Mutating an antibody Fv against a Streptomyces STAS domain

The surface covered by this antibody was a largely hydrophobic helix face, the strand beside it and the adjoining loops of a STAS domain-containing protein from an unclassified Streptomyces. All structures and binding effects here were computed, and none was tested experimentally.

Target: MLHVTARTGDHVTARLSEDVDLCSTPGLRAVGDRIIDEGCRHHTLDAHDTHRMDDTGITLLITWYSRLEQHGGTLRVIEVQAPSALCSCGSAWTQS

Starting Fv: VH: EVQLVESGGGLVQPGGSLRLSCAASGFTYSFFFAHWVRQAPGKGLEWVASILSYVGRTSYADSVKGRFTISADTSKNTAYLQMNSLRAEDTAVYYCARPEDSKDIIFNEFFAMAYWGQGTLVTVSS VL: DIQMTQSPSSLSASVGDRVTITCRASQSIGTWLAWYQQKPGKAPKLLIYSASRLQSGVPSRFSGSRSGTDFTLTISSLQPEDFATYYCQQQDLLDFINTFGQGTKVEIK

In silico complex, binder last:
Amino acid sequence: MLHVTARTGDHVTARLSEDVDLCSTPGLRAVGDRIIDEGCRHHTLDAHDTHRMDDTGITLLITWYSRLEQHGGTLRVIEVQAPSALCSCGSAWTQS
Amino acid sequence: EVQLVESGGGLVQPGGSLRLSCAASGFTYSFFFAHWVRQAPGKGLEWVASILSYVGRTSYADSVKGRFTISADTSKNTAYLQMNSLRAEDTAVYYCARPEDSKDIIFNEFFAMAYWGQGTLVTVSS
Amino acid sequence: DIQMTQSPSSLSASVGDRVTITCRASQSIGTWLAWYQQKPGKAPKLLIYSASRLQSGVPSRFSGSRSGTDFTLTISSLQPEDFATYYCQQQDLLDFINTFGQGTKVEIK
């Protein structure tokens, strides 16, 4: 779930979930899309807790970036962690 | 200091294979996003392949699909390009390129090819 | 599939001139375009990303702009070190595809 931690003017800071993947993106999308629809143009997403992201997850972020850029907005992702997927299968698995 | 060093180029006959490597240093946090871009002698730049290893995403130019495979070994911070069924038109200098990669990403920087190696020459000739 | 048409293919200019190079996308790509400089025998160097954002360490005489599907790189006052070949690059972020323009060679007049 995308957890809003601060909102000032047209700036928002929100915390990304531990997983940003196929399973979690419907909940993330619901909150993120609503904030964009409300006209908040500058988003900071805190990835401190995020340790798994898949192609669906990155596609959601790219989609949000595209929407924000169309209106002169910005997307920043902060506190990106080293990938934890290496703990289960090593580097070869992260390619698939 | 970020550095990219390509290796593995050389002379090969048509139909042959080569494996290129791109060793990176100076990256602290990485989605491991890497590109191969080639340049035939006297010609312009041509994108070849990209990998975003963190999410398992790869892509290829139509001219190399089915013949080339991009991969990565994140423990060695190295990207690879396996080139099979090589043709004369694959003759080029092959560059490795990578974006900025840190804890804090302005998302529009994420896809730009900010860092480049000096290239490795592949010559496909009988 | 998006095609990038870069123009002119070459131009001659003097130090101090204002230089303008254009890239046209065959379809709308938003701001997903970068500009690179390449000198003979050297790797390309990123100048501009996201159509108009200046890469760190690049002189402010370089700027980028967009009007619809037309993208422009401008050098406000050409310096001796700016004689090079310039490439635009489309970045299709959703399909994960990149396409370079054919290049523009900037030569000393």

H: and L: mark the antibody's heavy and light chains, numbered sequentially along each, and unprefixed residues belong to the target. Each mutant was built on the best design so far, the parent.

The binder bearing G to R at position H:56 and L to W at position L:93 was predicted to stick worse than the parent. In CDR-H2, H:R56 reached the target's W93, where glycine had made no steady contact. In CDR-L3, the tryptophan traded leucine's packing on Y65 for I58 and I62, while neighboring L:L94 lost I62. The added bulk may have displaced useful packing.

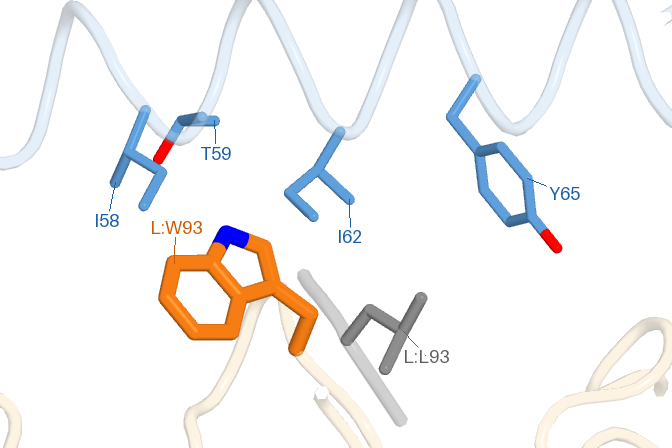
L to W at position L:93 near I58, I62 and Y65, with the old side chain gray, the new one orange and target residues blue, as in all close-ups. Here and below, any dashes link polar atoms that lie close in one sampled model; the text counts only contacts that most of the models share.

With F to L at position H:107 and S to R at position L:50, binding probably deteriorated sharply. H:F107, in CDR-H3, had packed against I58, L61, I62, Y65 and L75 and made a backbone hydrogen bond to L75. Leucine kept only Y65, and the binder shifted. L:R50 in CDR-L2 retained serine's hydrogen bond to Y65 and added a salt bridge to E69, apparently too little compensation.

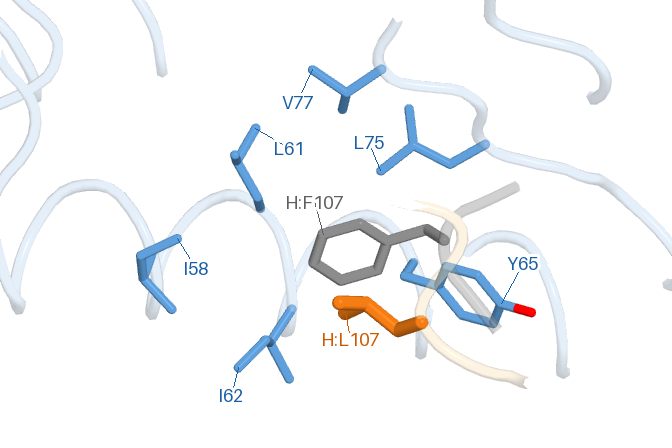
F to L at position H:107 near I58, L61, I62, Y65 and L75.

Put simply, R to S at position H:57 with F to S at position H:107 made the modeled binder stick far less tightly. In CDR-H2, a hydrogen bond replaced arginine's salt bridge to D55. H:S107 made no steady contact and the pose moved, as one might expect from a small polar group facing a hydrophobic patch.

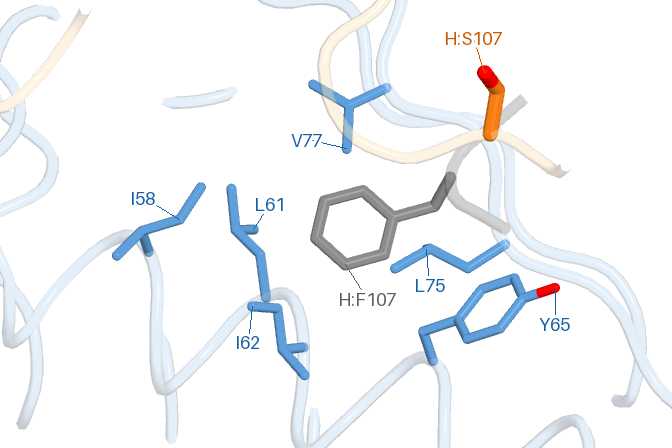
F to S at position H:107 near I58, L61, I62, Y65 and L75.

S to G at position H:102 plus I to Y at position H:105, both in CDR-H3, appeared detrimental to predicted binding. The glycine only grazed V80, where serine had no steady contact. Tyrosine kept isoleucine's packing on V80 and backbone hydrogen bond to V77, and H:K103 gained a salt bridge to E79. These contacts did not explain the decline.

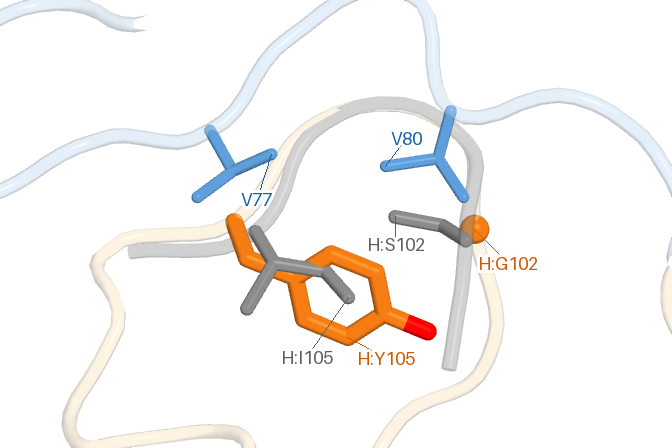
I to Y at position H:105 and S to G at position H:102 near V77 and V80.

R to Y at position H:57, R to K at position L:53 and L to Q at position L:94 together produced much looser computed binding than the parent's. Tyrosine lay against D55 but could not form a salt bridge. The lysine, in CDR-L2, lost a glancing contact with T74, and polar glutamine gave up leucine's packing on I62. The binder shifted, and H:F107 lost its backbone bond to L75.

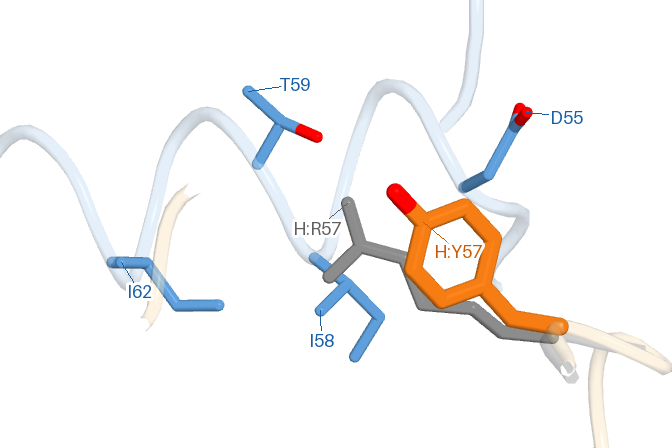
R to Y at position H:57 near D55, I58, T59 and I62.

Relative to the parent, F to Y at position H:31, D to L at position H:104 and L to H at position L:94 probably bound far worse. The original residues had rested on V80 (from CDR-H1), I78 (from CDR-H3) and I62, respectively. The mutant could not be placed reliably on the target, so its contacts offered no explanation.

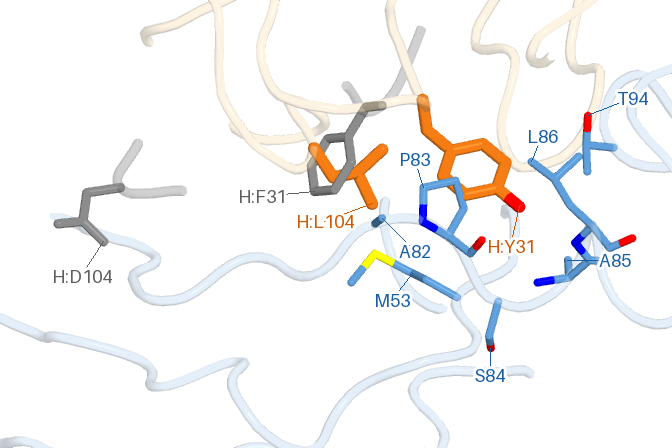
D to L at position H:104 and F to Y at position H:31, with the mutant laid onto the parent's pose and M53, A82, P83 and L86 drawn.

The mutant carrying I to L at position H:51, L to V at position H:52 and L to Y at position L:94 was predicted to hold the target less well than the parent. In CDR-H2, H:51 made no steady contact either way, and shortening H:52 removed a faint touch on I58. L:Y94 kept I62 and added T63, but H:F111 in CDR-H3 came off I62. Those hydrophobic losses may have outweighed the gain.

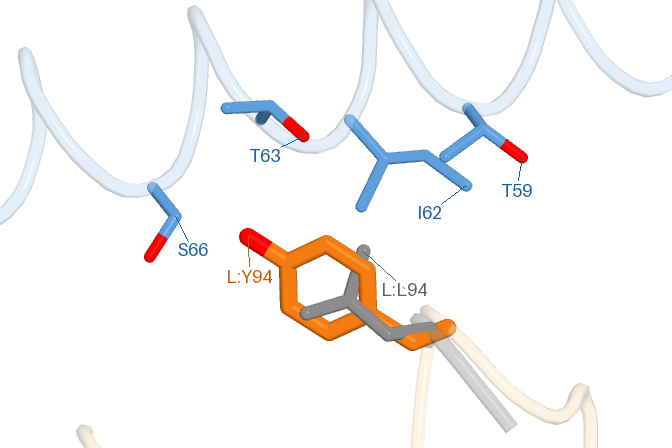
L to Y at position L:94 near T59, I62, T63 and S66.

For R to N at position H:57, T to V at position L:31 and W to Q at position L:32, binding probably stayed about the same. Asparagine hydrogen-bonded to D55 in place of the salt bridge. In CDR-L1, valine packed on E69 where threonine had hydrogen-bonded, and glutamine lost tryptophan's contact with S66 but kept Y65, adding a hydrogen bond to it. In the shifted pose, H:F31 gained Q81, A82 and P83, perhaps offsetting the packing lost by L:L93 and L:L94.

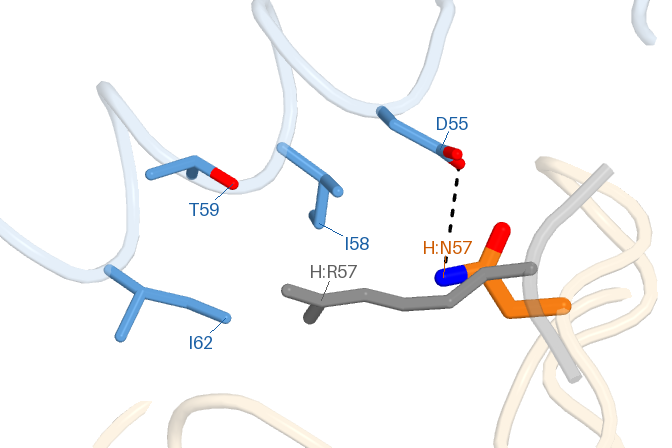
R to N at position H:57 near D55, I58, T59 and I62.

In short, D to K at position H:104 with F to W at position H:107 greatly loosened the predicted grip. Lysine, replacing an aspartate that lay on I78, brought positive charge close to R76, a likely repulsion. Tryptophan kept much of phenylalanine's packing but lost I58 and the backbone bond to L75 as the binder moved. The larger ring may have fitted poorly.

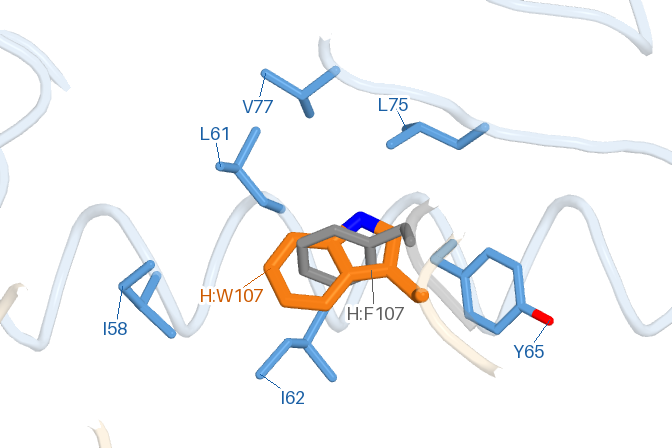
F to W at position H:107 near I58, L61, I62, Y65 and L75.

F to L at position H:107, this time with W to N at position L:32, appeared to harm modeled binding. Leucine again reached only Y65, suggesting it was too small to span the patch. Asparagine lost tryptophan's packing on Y65 and S66, and L:L94 came away from I62.

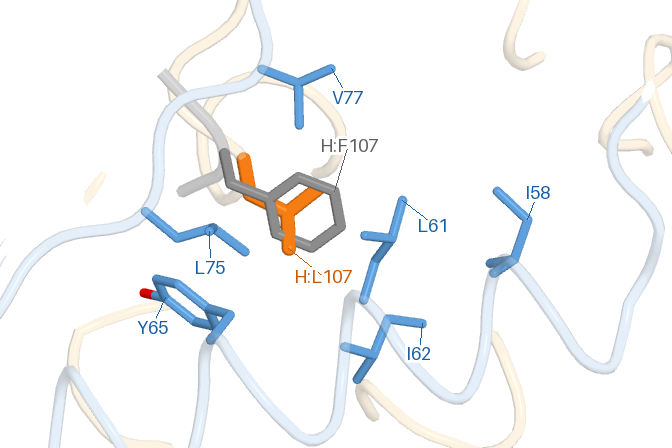
F to L at position H:107 near I58, I62, Y65, L75 and V77.

S to R at position H:30 and R to N at position H:57 gave looser predicted binding than the parent's. Where the CDR-H1 serine had made no steady contact, arginine lay along V80, Q81 and A82 and hydrogen-bonded to the V80 backbone. However, asparagine now only brushed D55, and H:F107 lost its backbone bond to L75. The new loop contacts apparently did not cover those losses.

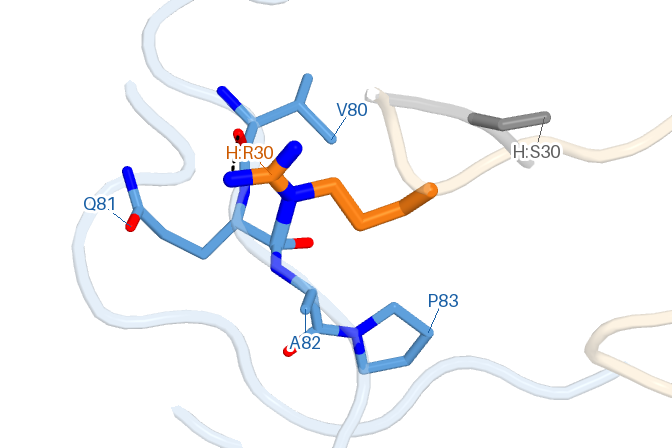
S to R at position H:30 near V80, Q81, A82 and P83.

Compared with the parent, Y to M at position H:54 plus R to A at position H:57 probably bound much worse. Methionine kept the CDR-H2 tyrosine's contact with M53 but not P83, alanine offered D55 no partner, and H:V55 lost I58. The loop seemed to have given up both hydrophobic and polar support.

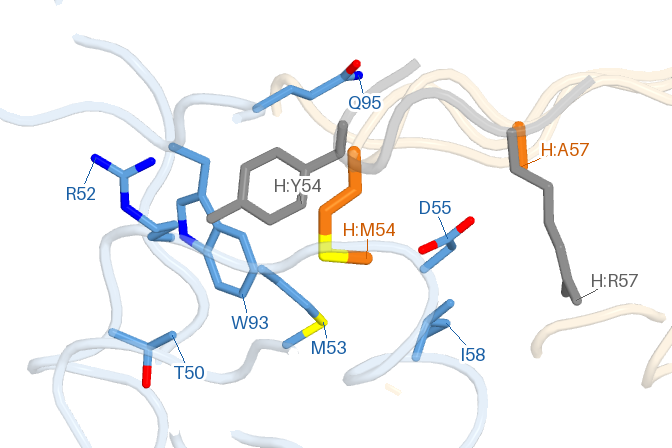
Y to M at position H:54 and R to A at position H:57 near M53, D55 and I58.

The binder with F to L at position H:110 and L to F at position L:94 was predicted to stick better than the parent, and both mutations were carried forward. L:F94 extended leucine's packing on I62 to T63, and H:D104 gained contact with R76. H:110, in CDR-H3, had no steady contact before or after. Better coverage of the helix was a plausible cause, but tyrosine had reached the same residues in a mutant that fared worse, so the missing hydroxyl or the accompanying mutations may have mattered.

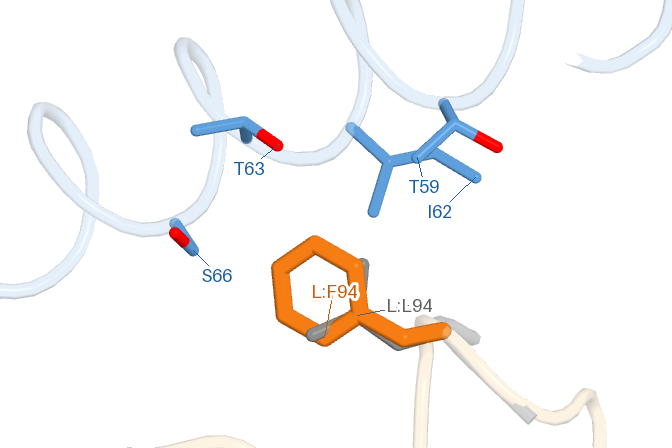
L to F at position L:94 near T59, I62, T63 and S66.

For D to L at position H:104 with T to Y at position L:31, binding probably fell steeply from the new parent's level. Leucine still lay on R76 and I78, but without a negative charge to complement the arginine, and H:I106 lost R76. Tyrosine only skimmed E69, dropping threonine's hydrogen bond. Since L:V31 had also lacked that bond in a mutant that held level, the lost charge looked the likelier cause.

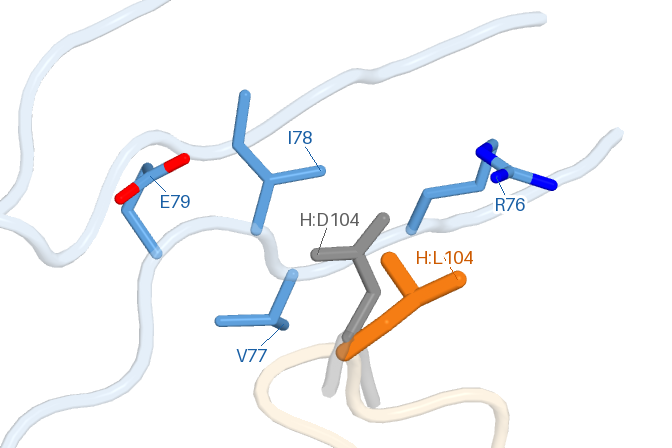
D to L at position H:104 near R76, V77, I78 and E79.

Simply put, L to F at position H:52, V to T at position H:55 and I to D at position H:106 made the modeled binder stick more tightly, and this mutant became the parent. Phenylalanine packed on I58, which leucine had only grazed. Threonine, shaped like valine, kept M53, D54 and I58 while adding a hydrogen bond to D55. In CDR-H3, aspartate turned packing against R76 into a salt bridge. H:F107 also gained V77. Each mutation suited its surroundings, but their contributions could not be separated.

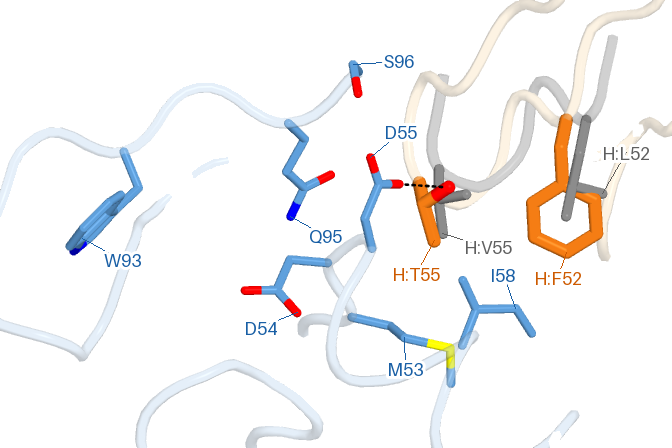
V to T at position H:55 and L to F at position H:52 near M53, D54, D55 and I58.

F to Y at position H:31, G to S at position H:56 and F to Y at position L:96 appeared strongly detrimental to computed binding. H:Y31 expanded a light touch on V80 into packing on V80, A82 and P83, while serine lost glycine's faint contacts with Q95 and S96. In CDR-L3, the more polar L:Y96 only skimmed I58 and I62, where phenylalanine had packed on I62. H:D104 also lost the salt bridge it made to R76 in this parent and approached E79, probably an unfavorable pairing of acids.

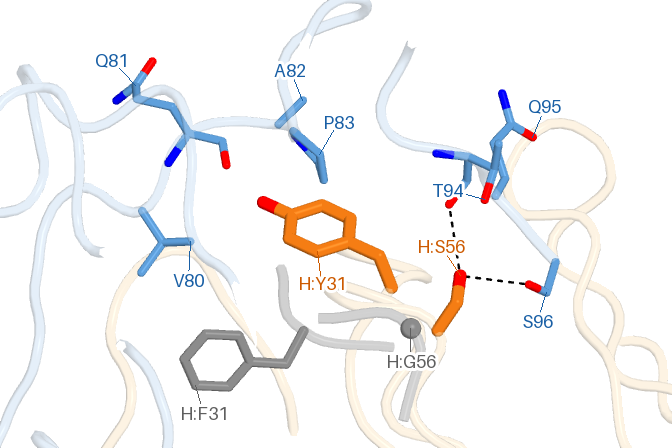
F to Y at position H:31 and G to S at position H:56 near V80, A82, P83, Q95 and S96, with the parent laid onto the new pose.

Y to D at position H:54, D to Y at position H:104 and R to T at position L:53 produced far looser predicted binding than the parent's. Aspartate hardly reached M53, a poor substitute for a ring lying on M53, V80 and P83. H:Y104 packed on R76 and I78 without the salt bridge, and threonine lost the slight contact with T74. The pose shifted, costing H:F107 its backbone bond and pulling H:F111 and L:L93 off I62.

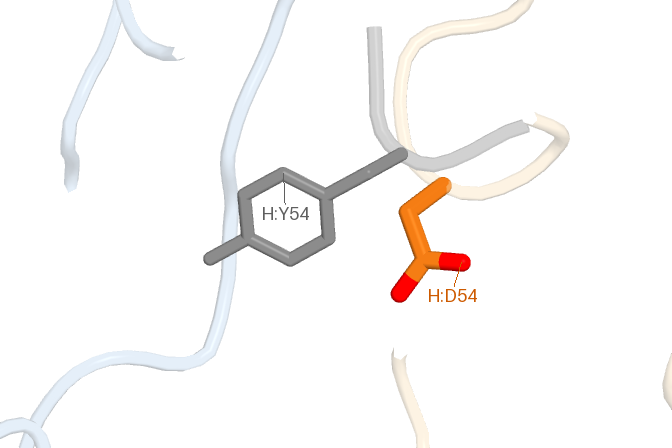
Y to D at position H:54, with the parent laid onto the new pose and no target residue near enough to draw.

Relative to the parent, Y to S at position H:54, N to F at position H:108 and W to L at position L:32 probably bound much worse. Serine only brushed M53 and L86, apparently too small to replace the ring. H:F108 in CDR-H3 and L:L32 both still packed on Y65, but asparagine's hydrogen bond to it was gone. The binder moved, and H:D104 again left R76 and neared E79.

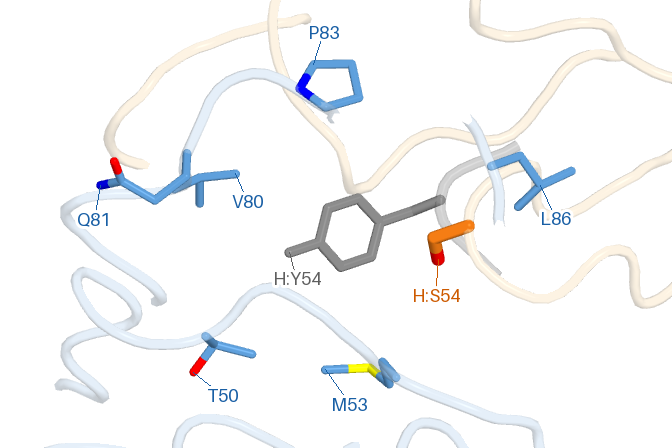
Y to S at position H:54 near M53, V80, P83 and L86.

The best design combined H:F52, H:T55, H:D106, H:L110 and L:F94. It was predicted to bind far better than the starting Fv, with a confidently modeled interface.

Final Fv: VH: EVQLVESGGGLVQPGGSLRLSCAASGFTYSFFFAHWVRQAPGKGLEWVASIFSYTGRTSYADSVKGRFTISADTSKNTAYLQMNSLRAEDTAVYYCARPEDSKDIDFNELFAMAYWGQGTLVTVSS VL: DIQMTQSPSSLSASVGDRVTITCRASQSIGTWLAWYQQKPGKAPKLLIYSASRLQSGVPSRFSGSRSGTDFTLTISSLQPEDFATYYCQQQDLFDFINTFGQGTKVEIK

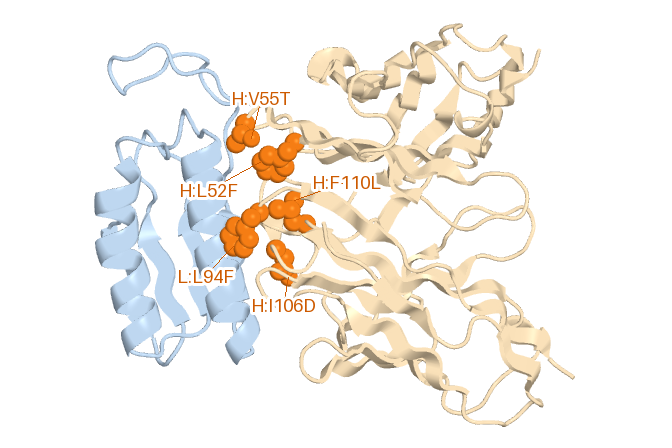
The final complex, with the target pale blue, the binder pale orange and side chains that differ from the start as orange spheres.

Since mutations always came in groups, single-position preferences remained inferences. Above all, the predictions favored phenylalanine at H:107, packed among I58, L61, I62, Y65, L75 and V77, with the CDR-H3 backbone hydrogen-bonded to the target at L75, V77, E79 and V80. Around it they favored nonpolar cover for the helix: H:F52 on I58, and H:F111, L:L93, L:F94 and L:F96 on I62. Y65 took packing from L:W32 and a hydrogen bond from H:N108.

Toward the edges, they favored aspartates at H:104 and H:106 facing R76, tyrosine at H:54 over M53, V80 and P83, and threonine at H:55 bonding to D55. Arginine stayed at H:57 beside D55, although asparagine was tolerated in one combination. They disfavored mutants that resized H:107, removed or reversed the charge at H:104, took the ring from H:54 or put more polar side chains at L:94 or L:96, and extra peripheral contacts generally did not make up for such losses.